# Reshaping a nanobody's grip on a DUF4099 domain

The target is a DUF4099 domain-containing protein from Alistipes, and the binder is a 114-residue nanobody. Numbering runs sequentially along each chain, not by an antibody scheme.

Target: MERFDESAIDWVAAAKRGISRRMLKEYGFLELLLEGGTTPVIPLTLTLADVTIKLDATLRLTEDCDKNVRFEVLGYGWEE

Starting design: QVQLQESGGGLVQAGGSLRLSCAASGSTSGIDSMGWYRQAPGKQREFVAISIDVLYVYAGSVKGRFTISRDNAKNTVYLQMNSLEPEDTAVYYCNVVRNRREYWGQGTQVTVSA

Modelled complex:
Amino acid sequence: MERFDESAIDWVAAAKRGISRRMLKEYGFLELLLEGGTTPVIPLTLTLADVTIKLDATLRLTEDCDKNVRFEVLGYGWEE
Amino acid sequence: QVQLQESGGGLVQAGGSLRLSCAASGSTSGIDSMGWYRQAPGKQREFVAISIDVLYVYAGSVKGRFTISRDNAKNTVYLQMNSLEPEDTAVYYCNVVRNRREYWGQGTQVTVSA
């Protein structure tokens, strides 16, 4: 039972920042996310503005005040 | 140039909530990210949260208590702070990146009393 419509996700923007639809689908996280679930802590490499960072984080989907679907990234072990 | 105006700080008891706002003005087309940092007395400035493209990214220290949101029509970023603890006491700074340049607000004081 999906809480989010996959077509509402901007996969081009997500991939630019380091979150790949293919990766999420291959590991079974895509369906979990679309149902409103939270992934386990996974290693991510994100591109934020002009920097690339590595962190362990959970992911979930959320809806912004503009009704846009966003990825909420909660870092674990985020260091300097 | 981008000018930043922060608001919403103040004094609150532990367990309470505050909502910070930061409005960007001036040359605001092409803003890439808007976010929040904080600095407690005697400590280095630390990352709190950032809004960039489809991502909302949070530091582990604010896990589940703080929520960032962004109103692109107003070039404004918000930080909703819930379940505040005395350790959250700091000056909170707005940070904007536009065309690979950083812009910082003046800071707003948040004080959480036991």

The nanobody lays its CDR2 along a target strand, pairing backbone to backbone with Phe71, Val73 and Gly75. Nearby, the binder's Asp32 and Asp53 form salt bridges with Arg17 on a target helix, and its framework residue Phe47 rests against target Trp78.

All structures and effects here come from prediction, and real binding may differ. Each variant is compared with the template, the best design up to that point.

## Between the helix and the strand

The first variant swaps Asp53 to Ser and Leu55 to Arg. Asp53 pairs with target Arg17, while Leu55 nestles among Arg17, Ile19, Leu46 and Phe71. Introduced into the template, these swaps produce a large loss in predicted binding. No reliable pose emerges. Removing a salt bridge and pushing a positive charge into an oily pocket beside an arginine could each be responsible.

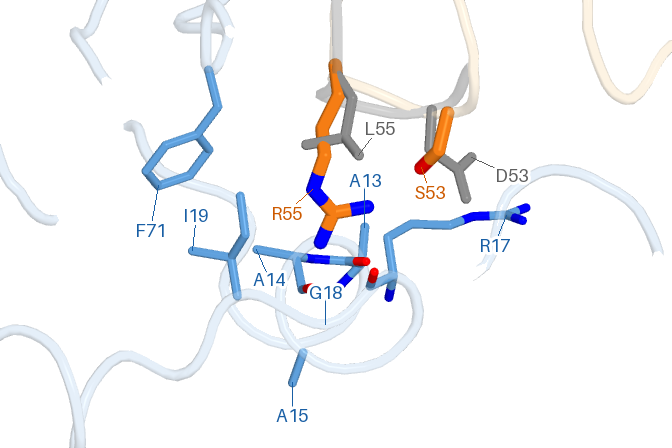
Leu55 to Arg and Asp53 to Ser, laid onto the template's pose near target Arg17, Ile19 and Phe71, with old side chains gray, new ones orange and target residues blue. Only one of the repeated predictions is pictured each time, with dashes for its possible hydrogen bonds; the text goes by what most predictions agree on, which may be fewer bonds.

Next come Val54 to Gln and Tyr56 to Trp. Val54 touches target Ala13, Ala14 and Phe71. Tyr56 lies against target Thr62, Asp64 and Arg70 and hydrogen-bonds to Asp64. With both installed, the binder is predicted to be about equivalent, so the template stays. Trp keeps the packing but loses the bond to Asp64. Gln reaches target Ile9 and bonds to the backbone of Ala8, Asp10 and Val69, perhaps making up for valine's lost contacts.

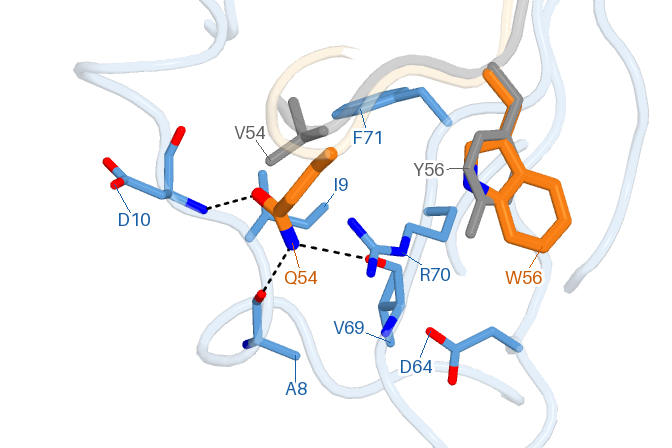
Tyr56 to Trp and Val54 to Gln, with target Ala8, Ile9, Asp10, Asp64, Val69 and Arg70.

Another variant changes Ile52 to Arg and, in CDR3, Val97 to Glu. Ile52 sits against target Arg17, Leu48 and Ala49, and Val97 only grazes Ala49. As a result of these swaps, predicted affinity falls sharply. The model cannot place the binder with confidence. Arg52 would bring like charge toward target Arg17, a plausible cause, though Glu97 may contribute.

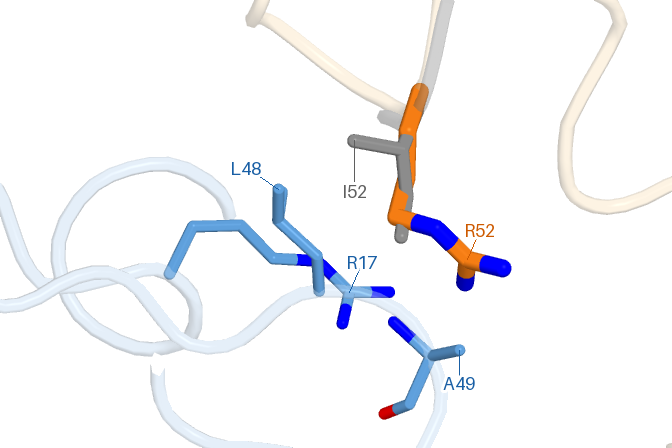
Ile52 to Arg, with target Arg17, Leu48 and Ala49.

## Along the paired strands

Val54 to Gly and Tyr56 to Phe alter the residues facing the target's helix alanines and its Asp64, respectively. Together they produce a loss in predicted binding. The backbone pairing survives, but Gly offers nothing to Ala13 and Ala14, and Phe cannot bond to Asp64. The binder's Leu55 also loses touch with target Leu46.

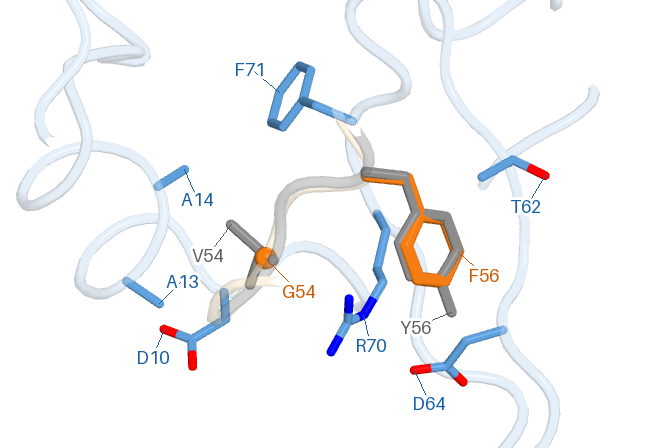
Tyr56 to Phe and Val54 to Gly, with target Ala13, Ala14, Thr62, Asp64 and Arg70.

Tyr56 to Phe alone removes just the hydroxyl that bonds to target Asp64. With it installed, the binder is expected to be about as good as the template, which is retained. The ring still lies on target Thr62, Asp64 and Arg70. That hydrogen bond seems dispensable, pointing to Gly54 as the likelier problem in the previous pair.

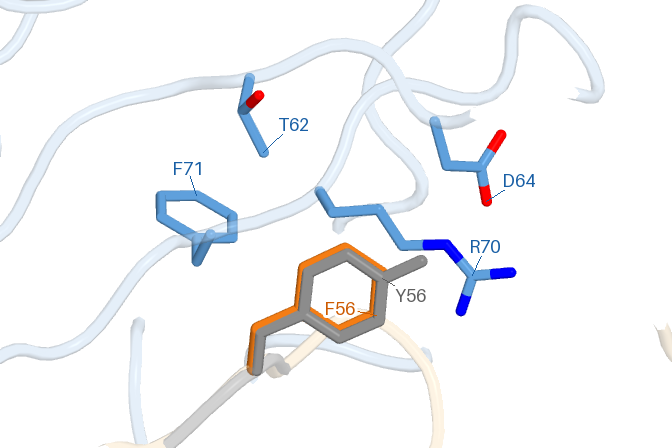
Tyr56 to Phe, with target Thr62, Asp64 and Arg70.

Val57 to Ser changes a side chain that rests on target Val73 and Trp78. As a result, predicted affinity drops steeply, and no dependable pose remains. Serine is smaller, polar and less inclined to form a strand, so it probably serves both this hydrophobic patch and the backbone pairing poorly.

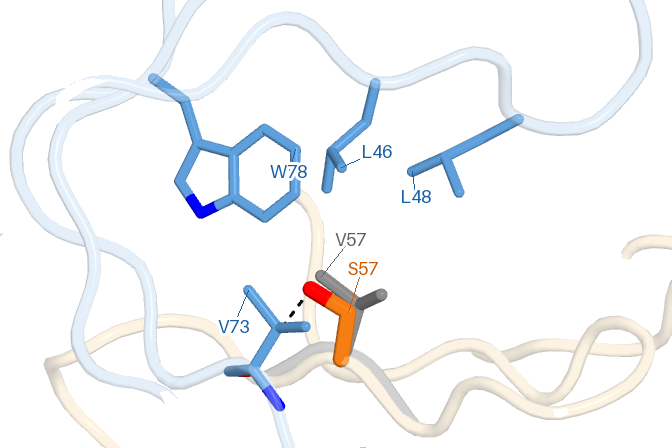
Val57 to Ser, with target Leu46, Leu48, Val73 and Trp78.

Val54 to Ser makes the same substitution opposite target Ala13, Ala14 and Phe71. Introduced into the template, it weakens predicted binding. Ser keeps only the backbone bond to Phe71, although the binder's Leu55 and Val57 pick up contacts with target Val73 and Leu48. Like glycine, serine appears too small to fill this spot.

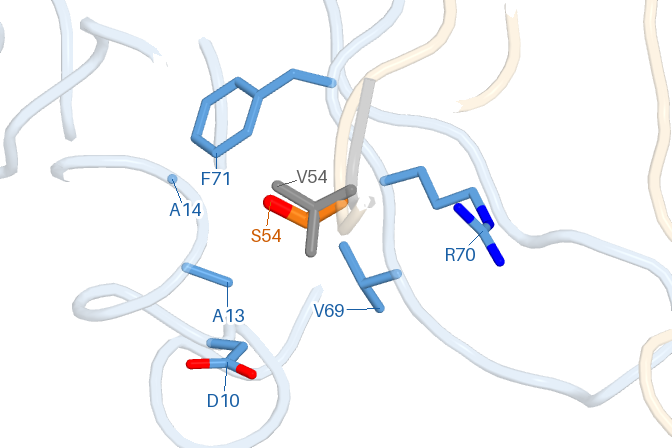
Val54 to Ser, with target Ala13, Ala14 and Phe71.

## Beside the target's Arg17

Asp32 to Asn and Ile52 to Pro change two neighbors of target Arg17: Asp32 forms a salt bridge with it, and Ile52 touches it along with Leu48 and Ala49. With both installed, the binder is predicted to be far inferior. Its position becomes uncertain. Asn gives up the charge and Pro may distort the loop, but their effects cannot be separated.

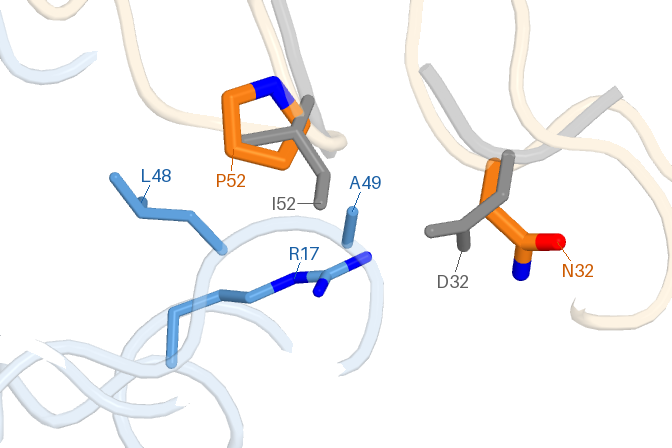
Ile52 to Pro and Asp32 to Asn, with target Arg17, Leu48 and Ala49.

## Across CDR2

The next swaps are Tyr56 to Leu and Ala59 to Ile. Tyr56 covers target Thr62, Asp64 and Arg70, while Ala59 just brushes Leu74 and Gly75. As a result of the pair, predicted affinity rises greatly, and this variant becomes the template. Leu keeps the backbone pairing and the contact with Arg70, while Ile still makes little contact. The binder's Lys63 lets go of target Tyr76, and its Asp71 no longer sits close to the like-charged target Asp66. That relief may help, but it also occurred in the Gln54 and Trp56 variant without benefit, so the contacts do not really explain the gain.

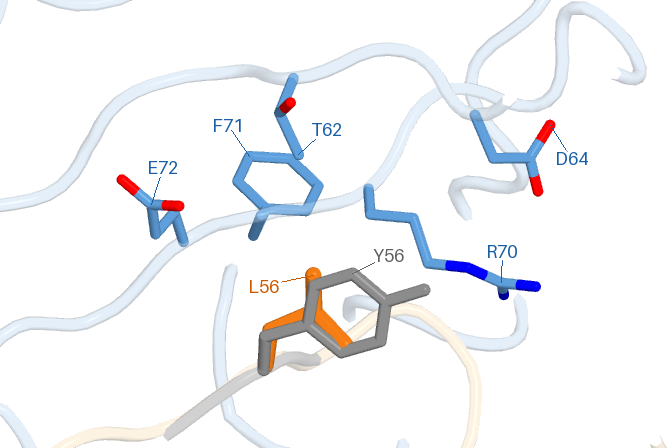
Tyr56 to Leu, with target Thr62, Asp64, Arg70 and Glu72.

Val54 to Pro and Tyr58 to Leu follow. Val54 faces the target's helix alanines and Phe71, and Tyr58 leans on target Glu72. Introduced into the template, they produce a gain in predicted binding, and both are carried forward. Pro still touches Ala13 and Ala14, and both positions keep their backbone bonds. The binder's Asp53 switches its salt bridge from target Arg17 to Arg70, while its Ile59 reaches target Trp78. Proline may stiffen the loop in a useful shape, though neither swap is tested alone.

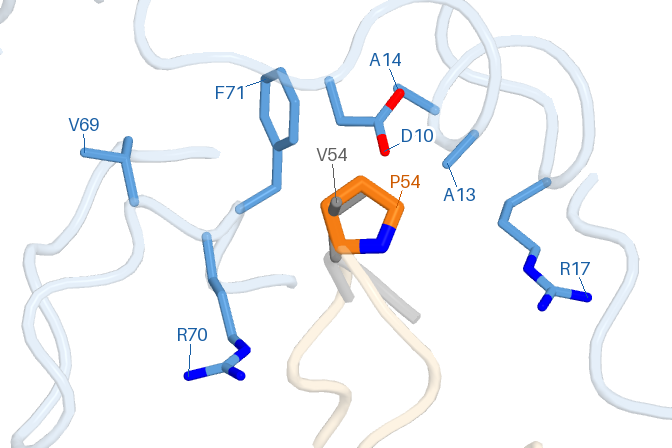
Val54 to Pro, with target Ala13, Ala14, Arg17, Arg70 and Phe71.

Now Leu55 goes to Tyr and Val57 to Asp. Leu55 fills the pocket lined by target Ile19, Leu46 and Phe71, and Val57 touches target Val73. With these installed, the binder is expected to be much weaker. The pose shifts: Tyr55 bonds to target Asp10, Asp57 pairs with target Arg70, and Asp57 takes over the backbone bonds to Phe71 and Val73. The strand seems to slip out of register, probably because polar groups suit the original hydrophobic sites badly.

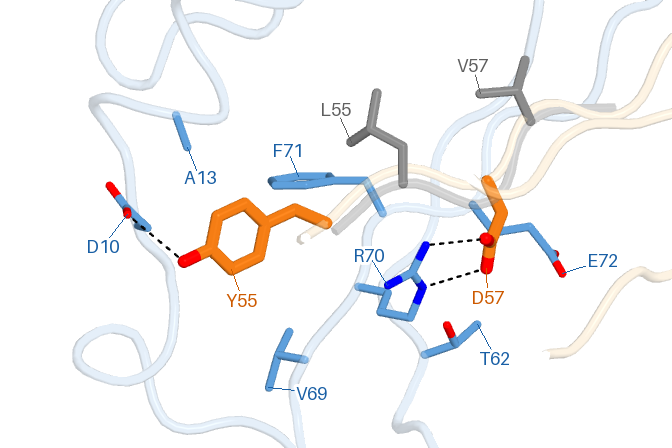
Leu55 to Tyr and Val57 to Asp, with the old binder laid onto the new pose near target Asp10, Ala13, Arg70 and Phe71.

Pro54 to Gly removes the ring touching target Ala13 and Ala14, and Leu58 to Tyr restores the original residue where the backbone pairs with target Val73 and Gly75. As a result, modelled affinity decreases sharply. The pose moves, Tyr58 regains target Glu72, and the binder's Asp53 returns from target Arg70 to Arg17. Glycine again leaves the alanines uncovered and may loosen the loop, although Tyr58 could share the blame.

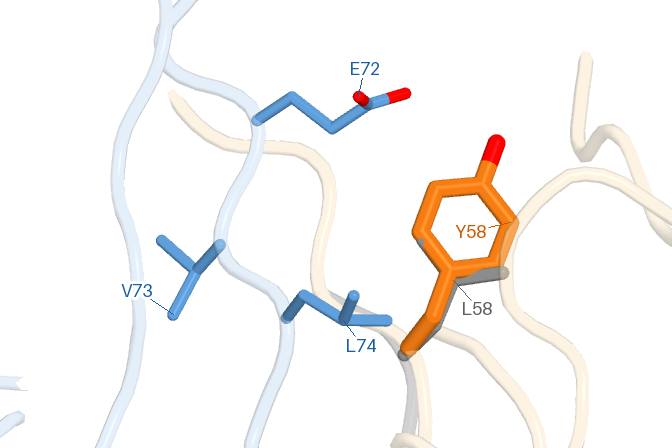
Leu58 to Tyr, with target Glu72, Val73 and Leu74.

Ile59 to Lys replaces a side chain lying against target Trp78. Introduced into the template, it improves predicted binding and is kept. Lys itself only skims target Gly75 and Trp78, but the binder's Val57 regains Trp78 and its framework Ser69 bonds to target Asp64. The benefit may be indirect, or reflect a positive charge suiting an acidic target.

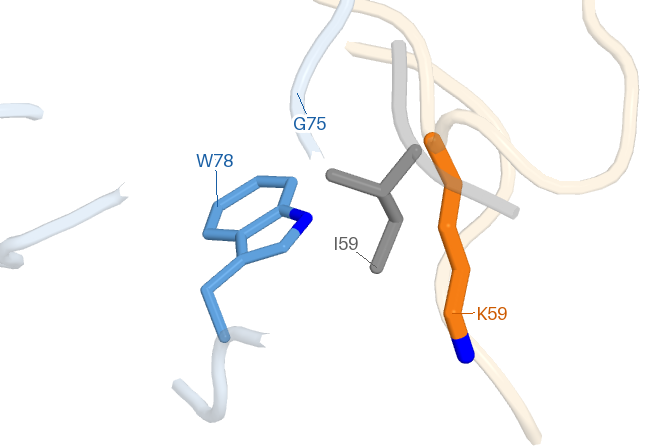
Ile59 to Lys, with target Gly75 and Trp78.

## Around the target's two arginines

Asp53 to Gln neutralizes the residue that forms a salt bridge with target Arg70 and a backbone hydrogen bond to Arg17. With Gln installed, the binder is predicted to be far inferior. Gln keeps the Arg17 bond but offers Arg70 only a hydrogen bond, and the binder's Ser69 loses target Asp64. A new salt bridge from binder Lys59 to target Glu80 does not compensate. Both charge and length may matter at position 53.

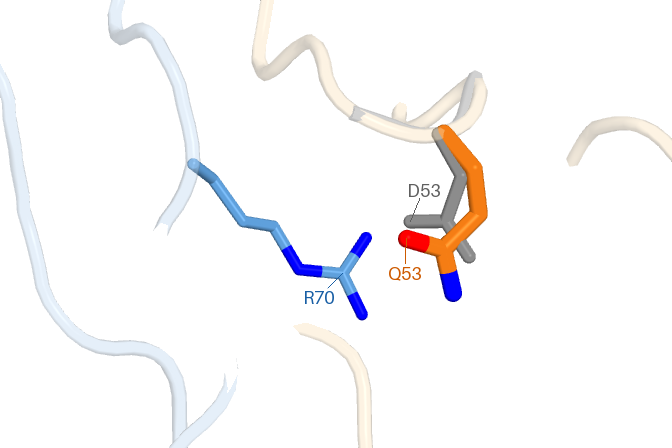
Asp53 to Gln, with target Arg70.

Asp53 to Asn removes the same charge without lengthening the side chain, and comes with Leu55 to Phe in the pocket around target Ile19, Leu46 and Phe71. As a result of these swaps, predicted affinity decreases. Asn bonds to target Asp10 and leaves Arg70, while Phe adds Ala14 and Val73 but loses Leu46. The missing salt bridge is a likely cost, and the ring's own effect is unclear.

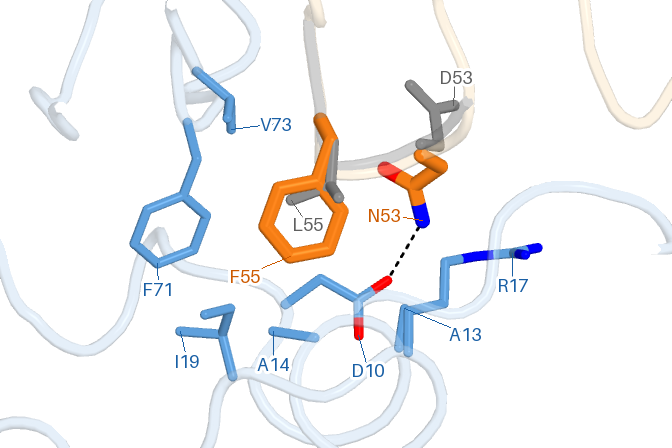
Leu55 to Phe and Asp53 to Asn, with target Asp10, Ala14, Arg17, Ile19, Phe71 and Val73.

Ile52 to Val trims the side chain touching target Arg17, Leu48 and Ala49. It produces no net change in predicted binding, and the template keeps Ile. Val loses only Ala49, suggesting that a branched hydrophobic group against Arg17 and Leu48 is enough.

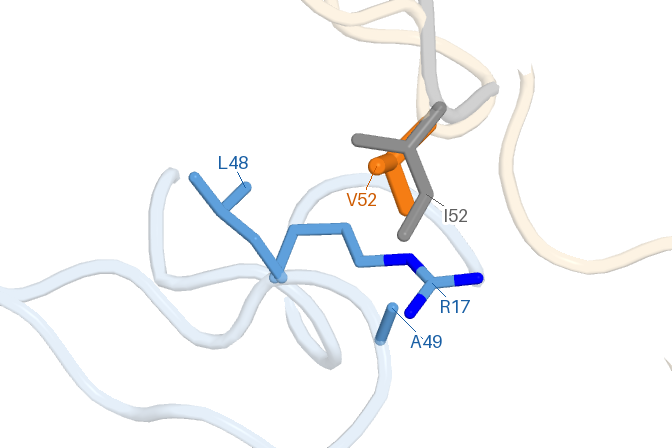
Ile52 to Val, with target Arg17, Leu48 and Ala49.

Leu56 to Phe puts a ring back where leucine rests on target Arg70. With it installed, the binder is expected to be much poorer. Phe adds contacts with target Thr62 and Glu72, but the binder's framework Ser69 and Asp71 lose their hold on target Asp64 and Asp66. A ring may keep the framework from settling against that loop. This would fit Tyr, Phe and Trp all performing similarly earlier.

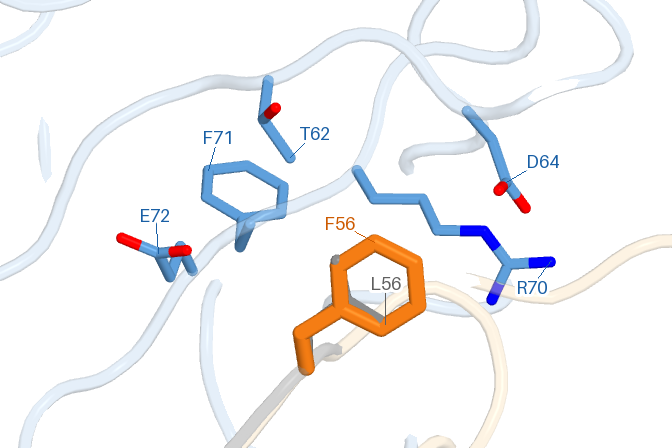
Leu56 to Phe, with target Thr62, Asp64, Arg70 and Glu72.

Ile50 to Leu alters a glancing contact with target Leu48, and Pro54 to Ile changes the residue against target Ala13 and Ala14. As a result, predicted affinity declines. Leu50 remains peripheral. Ile54 adds target Phe71, but the binder's Leu55 loses it, and Asp53 swings from target Arg70 back to Arg17. This supports, without proving, the idea that proline helps aim Asp53.

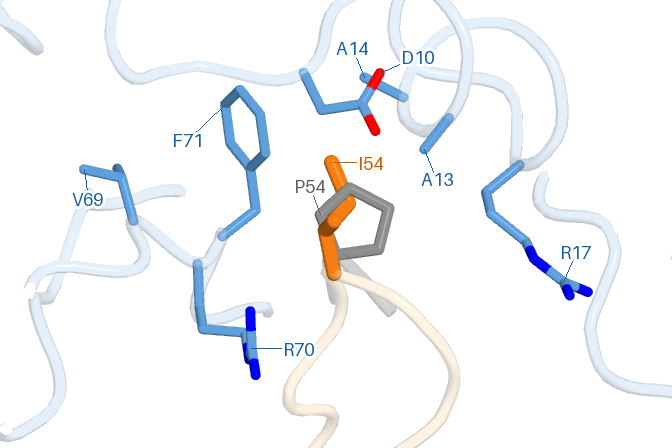
Pro54 to Ile, with target Ala13, Ala14, Arg17, Arg70 and Phe71.

Asp32 to Glu and Asp53 to Glu lengthen the acids paired with target Arg17 and Arg70, respectively. Introduced into the template, they produce a loss in predicted binding. Glu53 keeps its salt bridge, but Glu32 finds no lasting partner, and the binder's Ser69 again loses target Asp64. Reach appears to matter as well as charge.

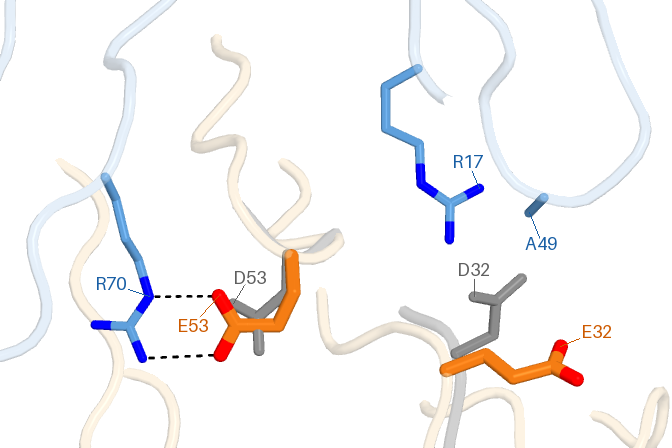
Asp53 to Glu and Asp32 to Glu, with target Arg17, Ala49 and Arg70.

## What this target wants

The best design carries Val54 to Pro, Tyr56 to Leu, Tyr58 to Leu and Ala59 to Lys. It is predicted to bind far better than the start, with a confidently modelled interface.

Final design: QVQLQESGGGLVQAGGSLRLSCAASGSTSGIDSMGWYRQAPGKQREFVAISIDPLLVLKGSVKGRFTISRDNAKNTVYLQMNSLEPEDTAVYYCNVVRNRREYWGQGTQVTVSA

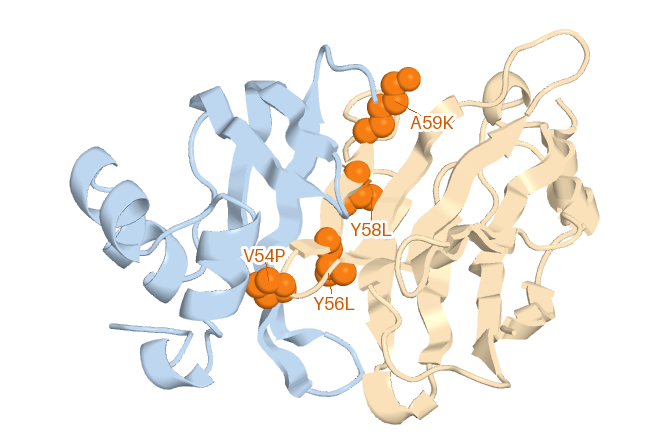
The final complex, with the target pale blue, the binder pale orange and side chains that differ from the start as orange spheres.

The predictions favor a CDR2 strand paired with target Phe71, Val73 and Gly75 and anchored by hydrophobic side chains. On the binder, that means Leu55 in the Ile19, Leu46 and Phe71 pocket, Val57 against Val73 and Trp78, and Ile or Val at 52 against Arg17 and Leu48. Short acids at binder positions 32 and 53 suit target Arg17 and Arg70.

They also favor Pro54 against the target's helix alanines, in a design that carries Leu58, and Lys over Ile at 59. Leu is preferred at 56, where it may leave the framework room to meet the target's Asp64 to Asp66 loop.

The choices to avoid, by these predictions, are Gly or Ser at 54, a polar residue at 57, a ring in place of Leu56, and neutral or longer replacements for the aspartates. Arg at 52 or 55 and Pro at 52 also look risky, though each appears only alongside another swap.